# Editing a minibinder against UreE

The target is urease accessory protein UreE.

Target sequence: MQRVTSYLPAGTPSSNPIDRVELPHDLRHLRRKLLHLENGEMVMLDLKEPVLFANGDLLVREDGELIEIVAAPEKLFEIKPRNRLHLIELAWHLGNRHLSAQIEEERILILRDHVIRAMLEGLGATVTEVSEPFQPARGAYHAHGGHSHGHDHGHSHGHDHHDHSHD

Starting binder: QLLERLSAIYDPEFLKTALYFVKNVPNPEELLEQLAEEYLEFLREQERRRRERRERGGEGVEEIEEDEEFEFFERFYRRIQ

A model of the two together, with the target as the first chain:
């Protein structure tokens, strides 16, 4: 079993990867973990600092071979604003609720939640269902290794989508 | 004994890792039993430490526990090489 202590960002010129691992966003925030690869191999990921891996990032094995990180498609809402100011307003409302959001120039992506959909439509946003990779923005709090990785299942613990100090 | 321990763990990710660890060893059932036994002890100790930290109002448990689990499997794998 090979060790991985570094990675190349997506788009870095490189040799072709020999294996891949497909992960949803909540399993791509990693520091030290044994990863099962598609070809049945394993690697020991051993980083000094946590990384939220993006689609196409390349794990570098000690022997120099590359493993591709693939972002699994996830069930999301696509949120279309009227204009850039409205986008900022929607992002502010989502941030105040501590929701993970992928903020792009002309849309926002979030995990599906019908209560939040109703709020966004009430604010004048167009909300549609999509199935796409999710790369949420990481706030300063989450960048320090907050709870958000691993089994997120906000439906089974004693509080809705939060389980550490608050909601 | 083995089935009892695997049932107590009941974790598909553990099973997948354990089967990978033993795929090329001469005595896979013996090693699976040893791994399951040691992992159960590891889980009990981790739970004990979690309760103690909770009684003190501590935070940041997840990163600590991820490191502990990584080191458990790394040490076990090194032993069977």

Every structure and binding outcome here comes from computational prediction, and none has been measured.

## Design 1: Y20->A, F70->Y, E71->T

With binder edits Y20->A, F70->Y and E71->T, interaction with the target is predicted to be strongly disfavoured relative to the start. In the starting binder, Y20 on helix 2 packs against target M1, E41 and M42 and hydrogen-bonds to E41. On helix 4, F70 rests on a strand surface formed by target R32, K33, L34, M44, L45 and D46, while E71 makes a salt bridge with R32.

The variant has no reliable pose, so its contacts are unknown. Alanine removes a ring, tyrosine adds a hydroxyl in a closely packed spot, and threonine drops a charge. Any of these could be responsible. The start remains the best design so far.

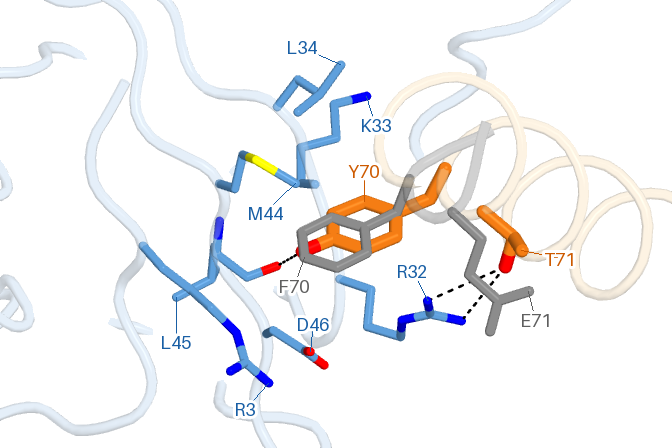
F70->Y and E71->T near target R32, L34, M44 and D46, with old side chains in gray, new ones in orange and target residues in blue. In every panel, a dashed line is a polar contact in that particular model; the text counts only contacts that most of the models share.

## Design 2: E33->K

I'd call E33->K a heavy loser for predicted binding. Binder E33 sits on helix 3 and has no consistent contact with the target, and the lysine variant gives no dependable pose. The contacts do not explain this result. Reversing the charge might disturb the binder's own fold or its attraction to the target's basic residues, but both are guesses. E33 stays.

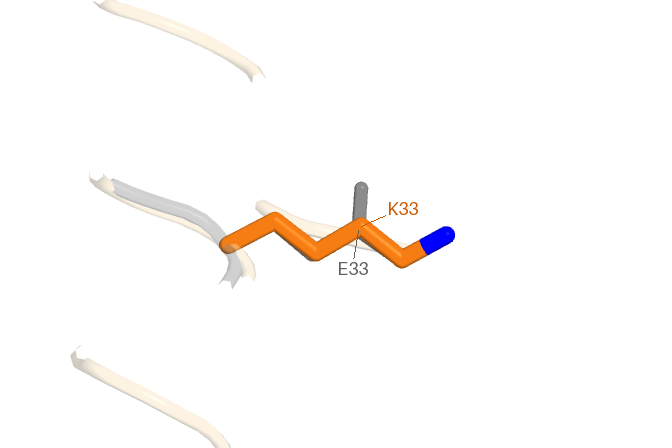
Binder E33->K laid onto the earlier design's pose, with no target residue near enough to draw.

## Design 3: E66->L, F70->Y, F73->I

For E66->L, F70->Y and F73->I, the predicted affinity flag points sharply down. All three lie on binder helix 4. Beforehand, E66 only grazes target R32, F70 covers the strand surface around L34 and M44, and F73 leans on L34. Afterwards, the binder cannot be placed with confidence.

F70->Y is shared with design 1, which makes it a suspect, but replacing the F73 ring with a shorter, branched side chain could also loosen the packing. None of the edits is kept.

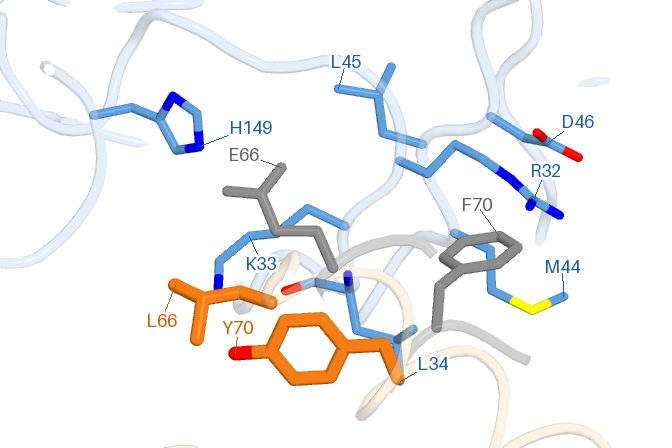
F70->Y and E66->L laid onto the earlier design's pose, near target R32, K33, L34, M44 and D46.

## Design 4: R78->D

All told, the R78->D variant is predicted to bind more strongly than the best design so far. Binder R78, near the end of helix 4, holds a positive charge close to target R3. The aspartate makes no lasting contact with the target, so the gain probably comes from relieving repulsion between like charges. An edit can evidently help without forming a new bond. D78 is carried forward.

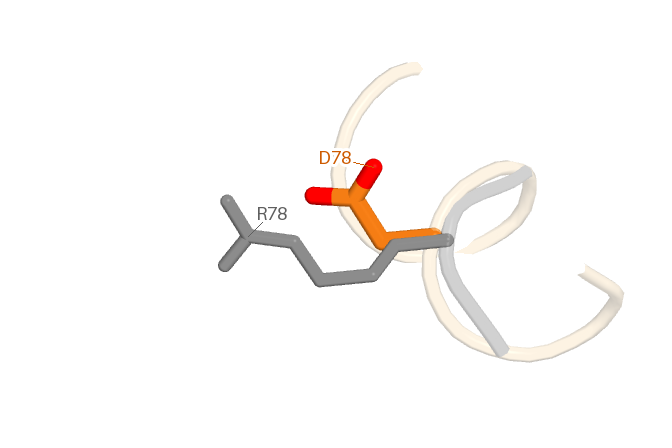
Binder R78->D, with no target residue close enough to be shown.

## Design 5: Y77->G

The Y77->G variant's affinity is estimated to be far lower than that of the best design so far. Y77, on binder helix 4, packs against target M1 and hydrogen-bonds to its backbone. With glycine, no trustworthy pose emerges.

Glycine has no side chain to supply either interaction, and its flexibility tends to weaken helices. Both effects may contribute. As this is a lone edit, it is direct evidence that the position matters, and Y77 is retained.

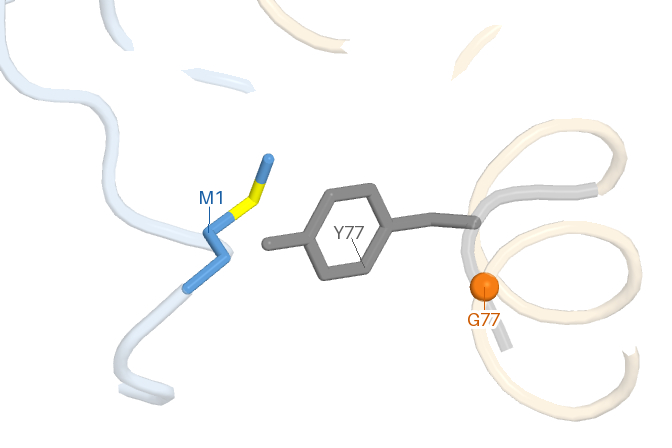
Y77->G beside target M1.

## Design 6: Y10->F, K16->R, F73->Y

Under Y10->F, K16->R and F73->Y, interaction with the target is predicted to be strongly favoured. Binder position 10 is in a loop and has no regular target contact with either ring. On helix 2, R16 packs against target H36, as K16 did. On helix 4, Y73 keeps the contact F73 had with target L34.

The partners are unchanged, so the contacts do not account for a gain this large. Arginine's flat guanidinium group may suit a histidine ring, or the aromatic swaps may steady the binder, but no edit can be credited individually. All three join D78 in the best design so far.

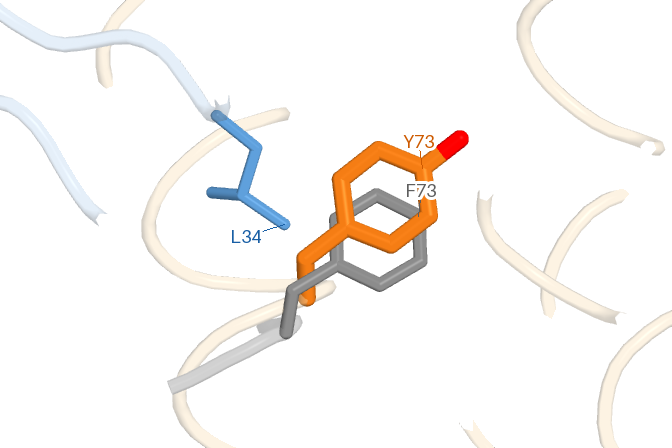
F73->Y beside target L34.

## Design 7: E13->Q, T17->E, F70->Y

I'd expect E13->Q, T17->E and F70->Y to be a big loser for binding. In the best design so far, E13 on helix 2 forms a salt bridge with target K33. T17, a turn along, hydrogen-bonds to target H36 and packs on M42, while F70 occupies its strand patch. The variant has no credible pose.

Glutamine cannot make the salt bridge, and glutamate may be too long and charged for the threonine site. F70->Y again accompanies a large drop, though never on its own. The edits are discarded.

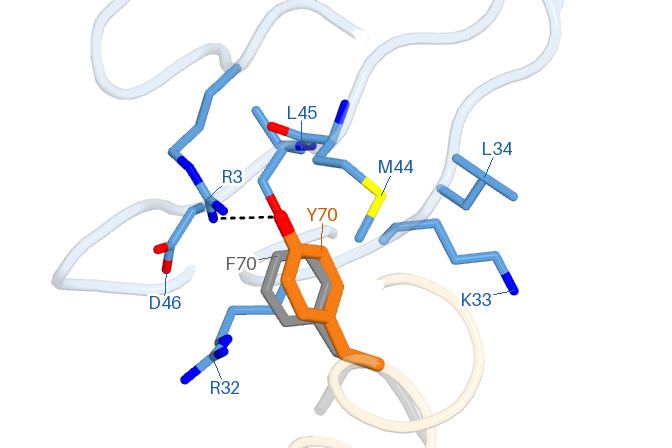
F70->Y among target residues including R32, K33, L34, M44, L45 and D46.

## Design 8: E74->P

E74->P is flagged for a steep fall in predicted affinity. E74, on binder helix 4, forms a salt bridge with target R3 and packs on M44. Proline still touches M44, but the salt bridge is gone and the pose shifts. Binder Y20 also loses its packing on target M1, F21 leaves L34, and E63 parts from R31.

Proline lacks the backbone NH that a helix needs for hydrogen bonding. Losses this widespread suggest a distorted helix more than a missing charge. E74 stays.

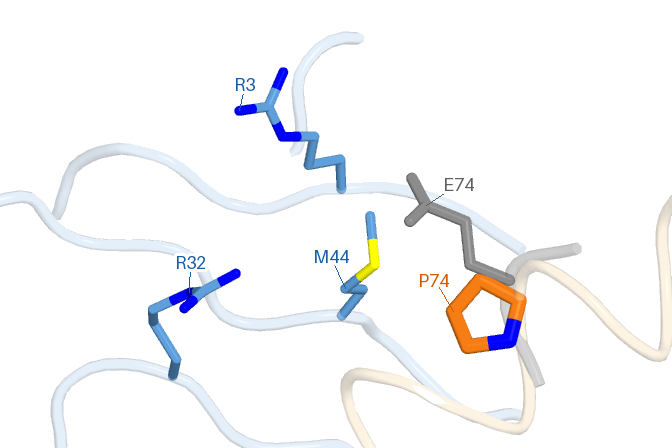
E74->P near target R3, R32 and M44.

## Design 9: V61->N

Overall, the V61->N variant is predicted to bind about as well as the best design so far. Position 61 lies in a binder loop, and neither valine nor asparagine holds a contact with the target. That probably explains why a change from nonpolar to polar matters so little. The edit is not adopted.

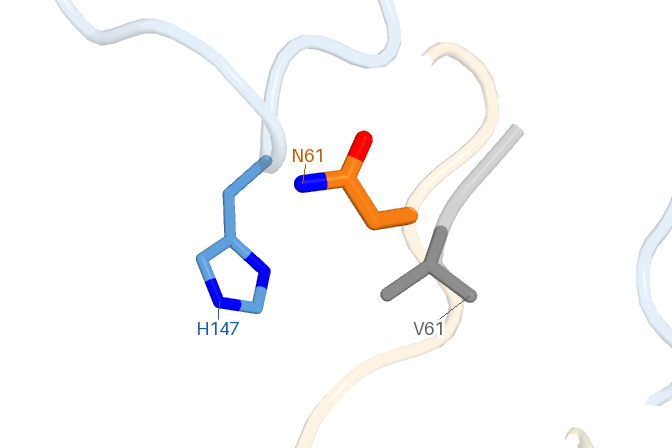
V61->N with target H147.

## Design 10: E59->I, E71->Y, E74->I

With E59->I, E71->Y and E74->I, affinity is estimated to be close to that of the best design so far. Binder loop position 59 has no stable target contact before or after. On helix 4, Y71 replaces the salt bridge to target R32 with a hydrogen bond and packing against the same arginine. I74 gives up the salt bridge to R3, keeps M44 and adds L34.

The pose moves, separating binder T17 from target M42, F21 from M1 and E63 from R31. New packing seems to offset what is lost. The result also supports the idea that the trouble in design 8 was proline itself. These edits are not carried forward.

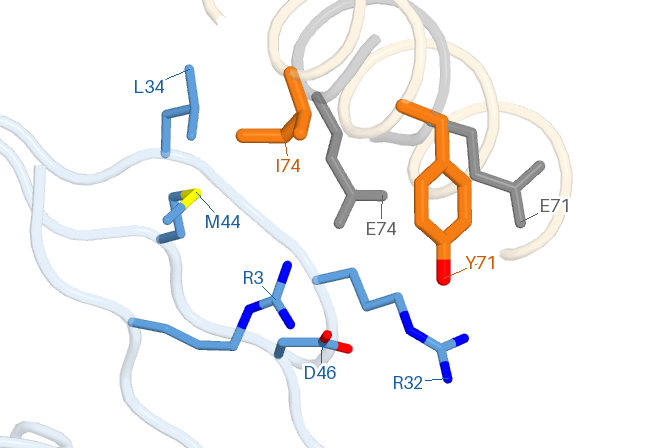
E74->I and E71->Y near target R3, R32, L34, M44 and D46.

## Design 11: Y20->E, K23->R, E62->S

Under Y20->E, K23->R and E62->S, interaction with the target is expected to be heavily disfavoured. On binder helix 2, E20 still packs on target M42 but lacks the tyrosine's packing on M1 and E41 and its hydrogen bond to E41. K23 had a salt bridge with E41, whereas R23 only brushes G40. On helix 4, S62 loses the faint contact E62 had with target G145 and H147.

Binder F21 gains packing on M42, apparently too little to compensate. The likeliest cause is the loss of the hold on target E41, perhaps worsened by putting another carboxylate nearby, though the edits cannot be separated. None is kept.

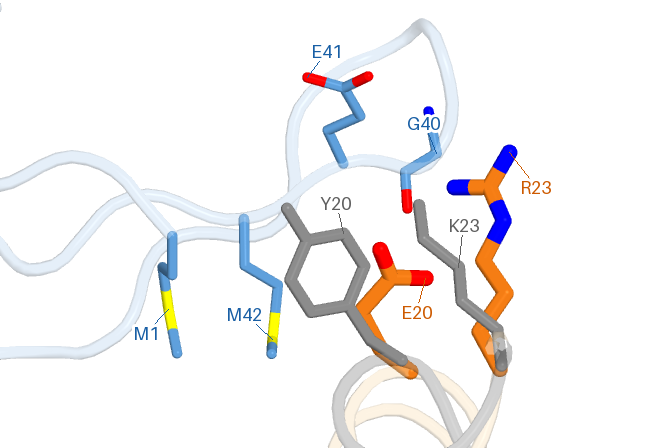
Y20->E and K23->R near target M1, G40, E41 and M42.

## Design 12: E63->S

I'd call E63->S about neutral for predicted binding. E63, on binder helix 4, forms a salt bridge with target R31, a loop residue. Serine makes no persistent contact, and the pose shifts. The bridge appears dispensable, possibly because binder D67 also pairs with R31 in the best design so far. That design stands.

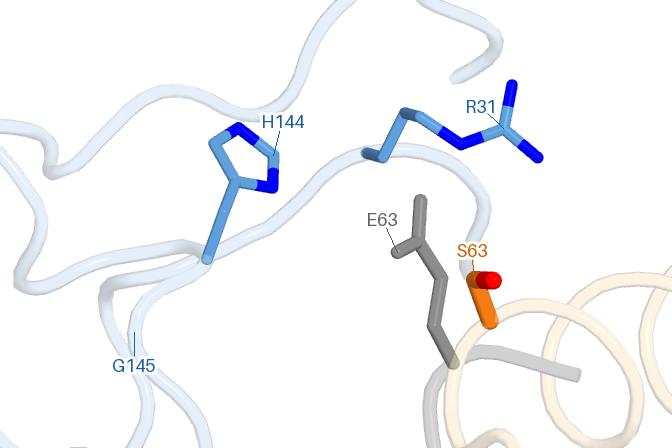
E63->S near target R31, H144 and G145.

## Design 13: E62->F

The predicted affinity flag for E62->F is essentially flat. Binder E62 only skims target G145 and H147 in a histidine-rich loop, and phenylalanine finds no steady partner. The neighbouring salt bridge from binder E63 to target R31 disappears too, again at little apparent cost. A large ring seems to add nothing without a surface to settle on, and E62 is retained.

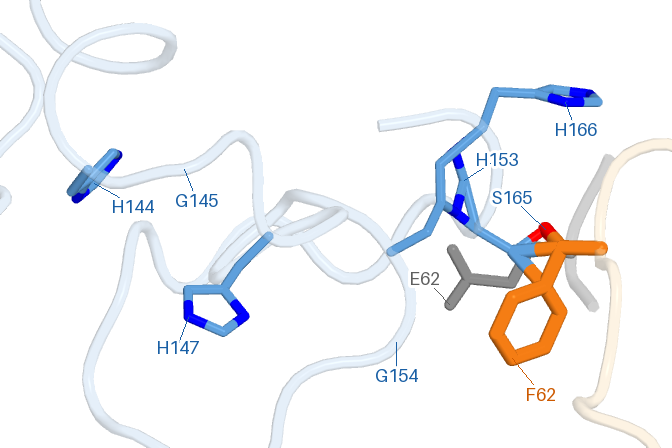
E62->F with target residues including H144, G145, H147 and H153.

## Design 14: E13->Y, D67->W, F70->D

Taken together, E13->Y, D67->W and F70->D are predicted to make binding much weaker. They remove the acids that pair binder E13 with target K33 and binder D67 with target R31 and R32, along with the F70 ring. No convincing pose remains.

Aspartate is a poor chemical match for target L34 and M44 and could be repelled by D46, but the lost salt bridges may matter as well. The best design so far is unchanged.

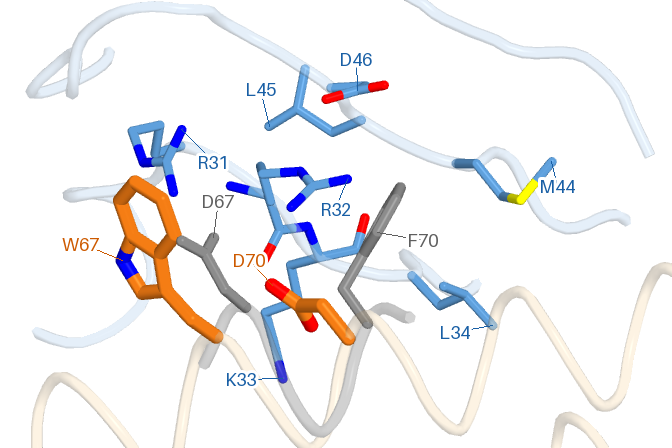
F70->D and D67->W laid onto the earlier design's pose, near target R31, R32, K33, L34, M44 and D46.

## Design 15: R16->T, F70->D, E71->Y

Affinity with R16->T, F70->D and E71->Y is estimated to be far below that of the best design so far. Before the edits, binder R16 packs on target H36, F70 covers the strand patch and E71 pairs with target R32. After them, the pose is too uncertain to read.

E71->Y was tolerated in design 10, albeit with different companions. Suspicion therefore falls on F70->D or on a threonine too short to reach H36. The edits are dropped.

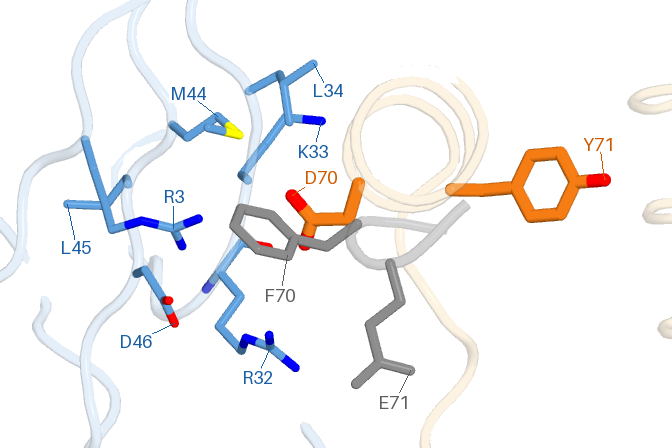
F70->D and E71->Y laid onto the earlier design's pose, near target R3, R32, L34, M44 and D46.

## What this target wants from a binder

The best design overall is design 6, carrying Y10->F, K16->R, F73->Y and R78->D. It is predicted to bind far better than the start, with a confidently modelled interface.

Final binder: QLLERLSAIFDPEFLRTALYFVKNVPNPEELLEQLAEEYLEFLREQERRRRERRERGGEGVEEIEEDEEFEFYERFYDRIQ

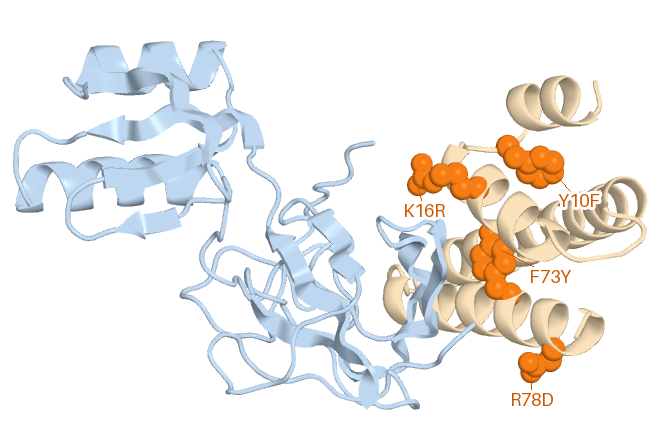
The final complex, with the target in pale blue, the binder in pale orange and side chains that differ from the start as orange spheres.

The predictions favour aromatic side chains from binder helices 2 and 4 covering the target's methionines and L34. F70 sits on the patch around L34 and M44, F21 and Y73 pack on L34, and Y77 holds M1. Y20 spans M1, E41 and M42, while R16 and the small, polar T17 meet H36. Every variant replacing F70 or Y20 fares far worse in prediction, although each includes other edits.

Around this core, the predictions favour complementary charges: binder E13 for target K33, D67 for R31 and R32, E71 for R32, E74 for R3, and K23 for E41. Not every pair is essential. E63 can go, and positions 71 and 74 can jointly trade charge for packing. Binder positions 59, 61 and 62 offer no gain with the residues tried.

The predictions argue against a positive charge at binder position 78 near target R3, proline at 74, glycine at 77 and, for reasons the contacts leave open, lysine at 33.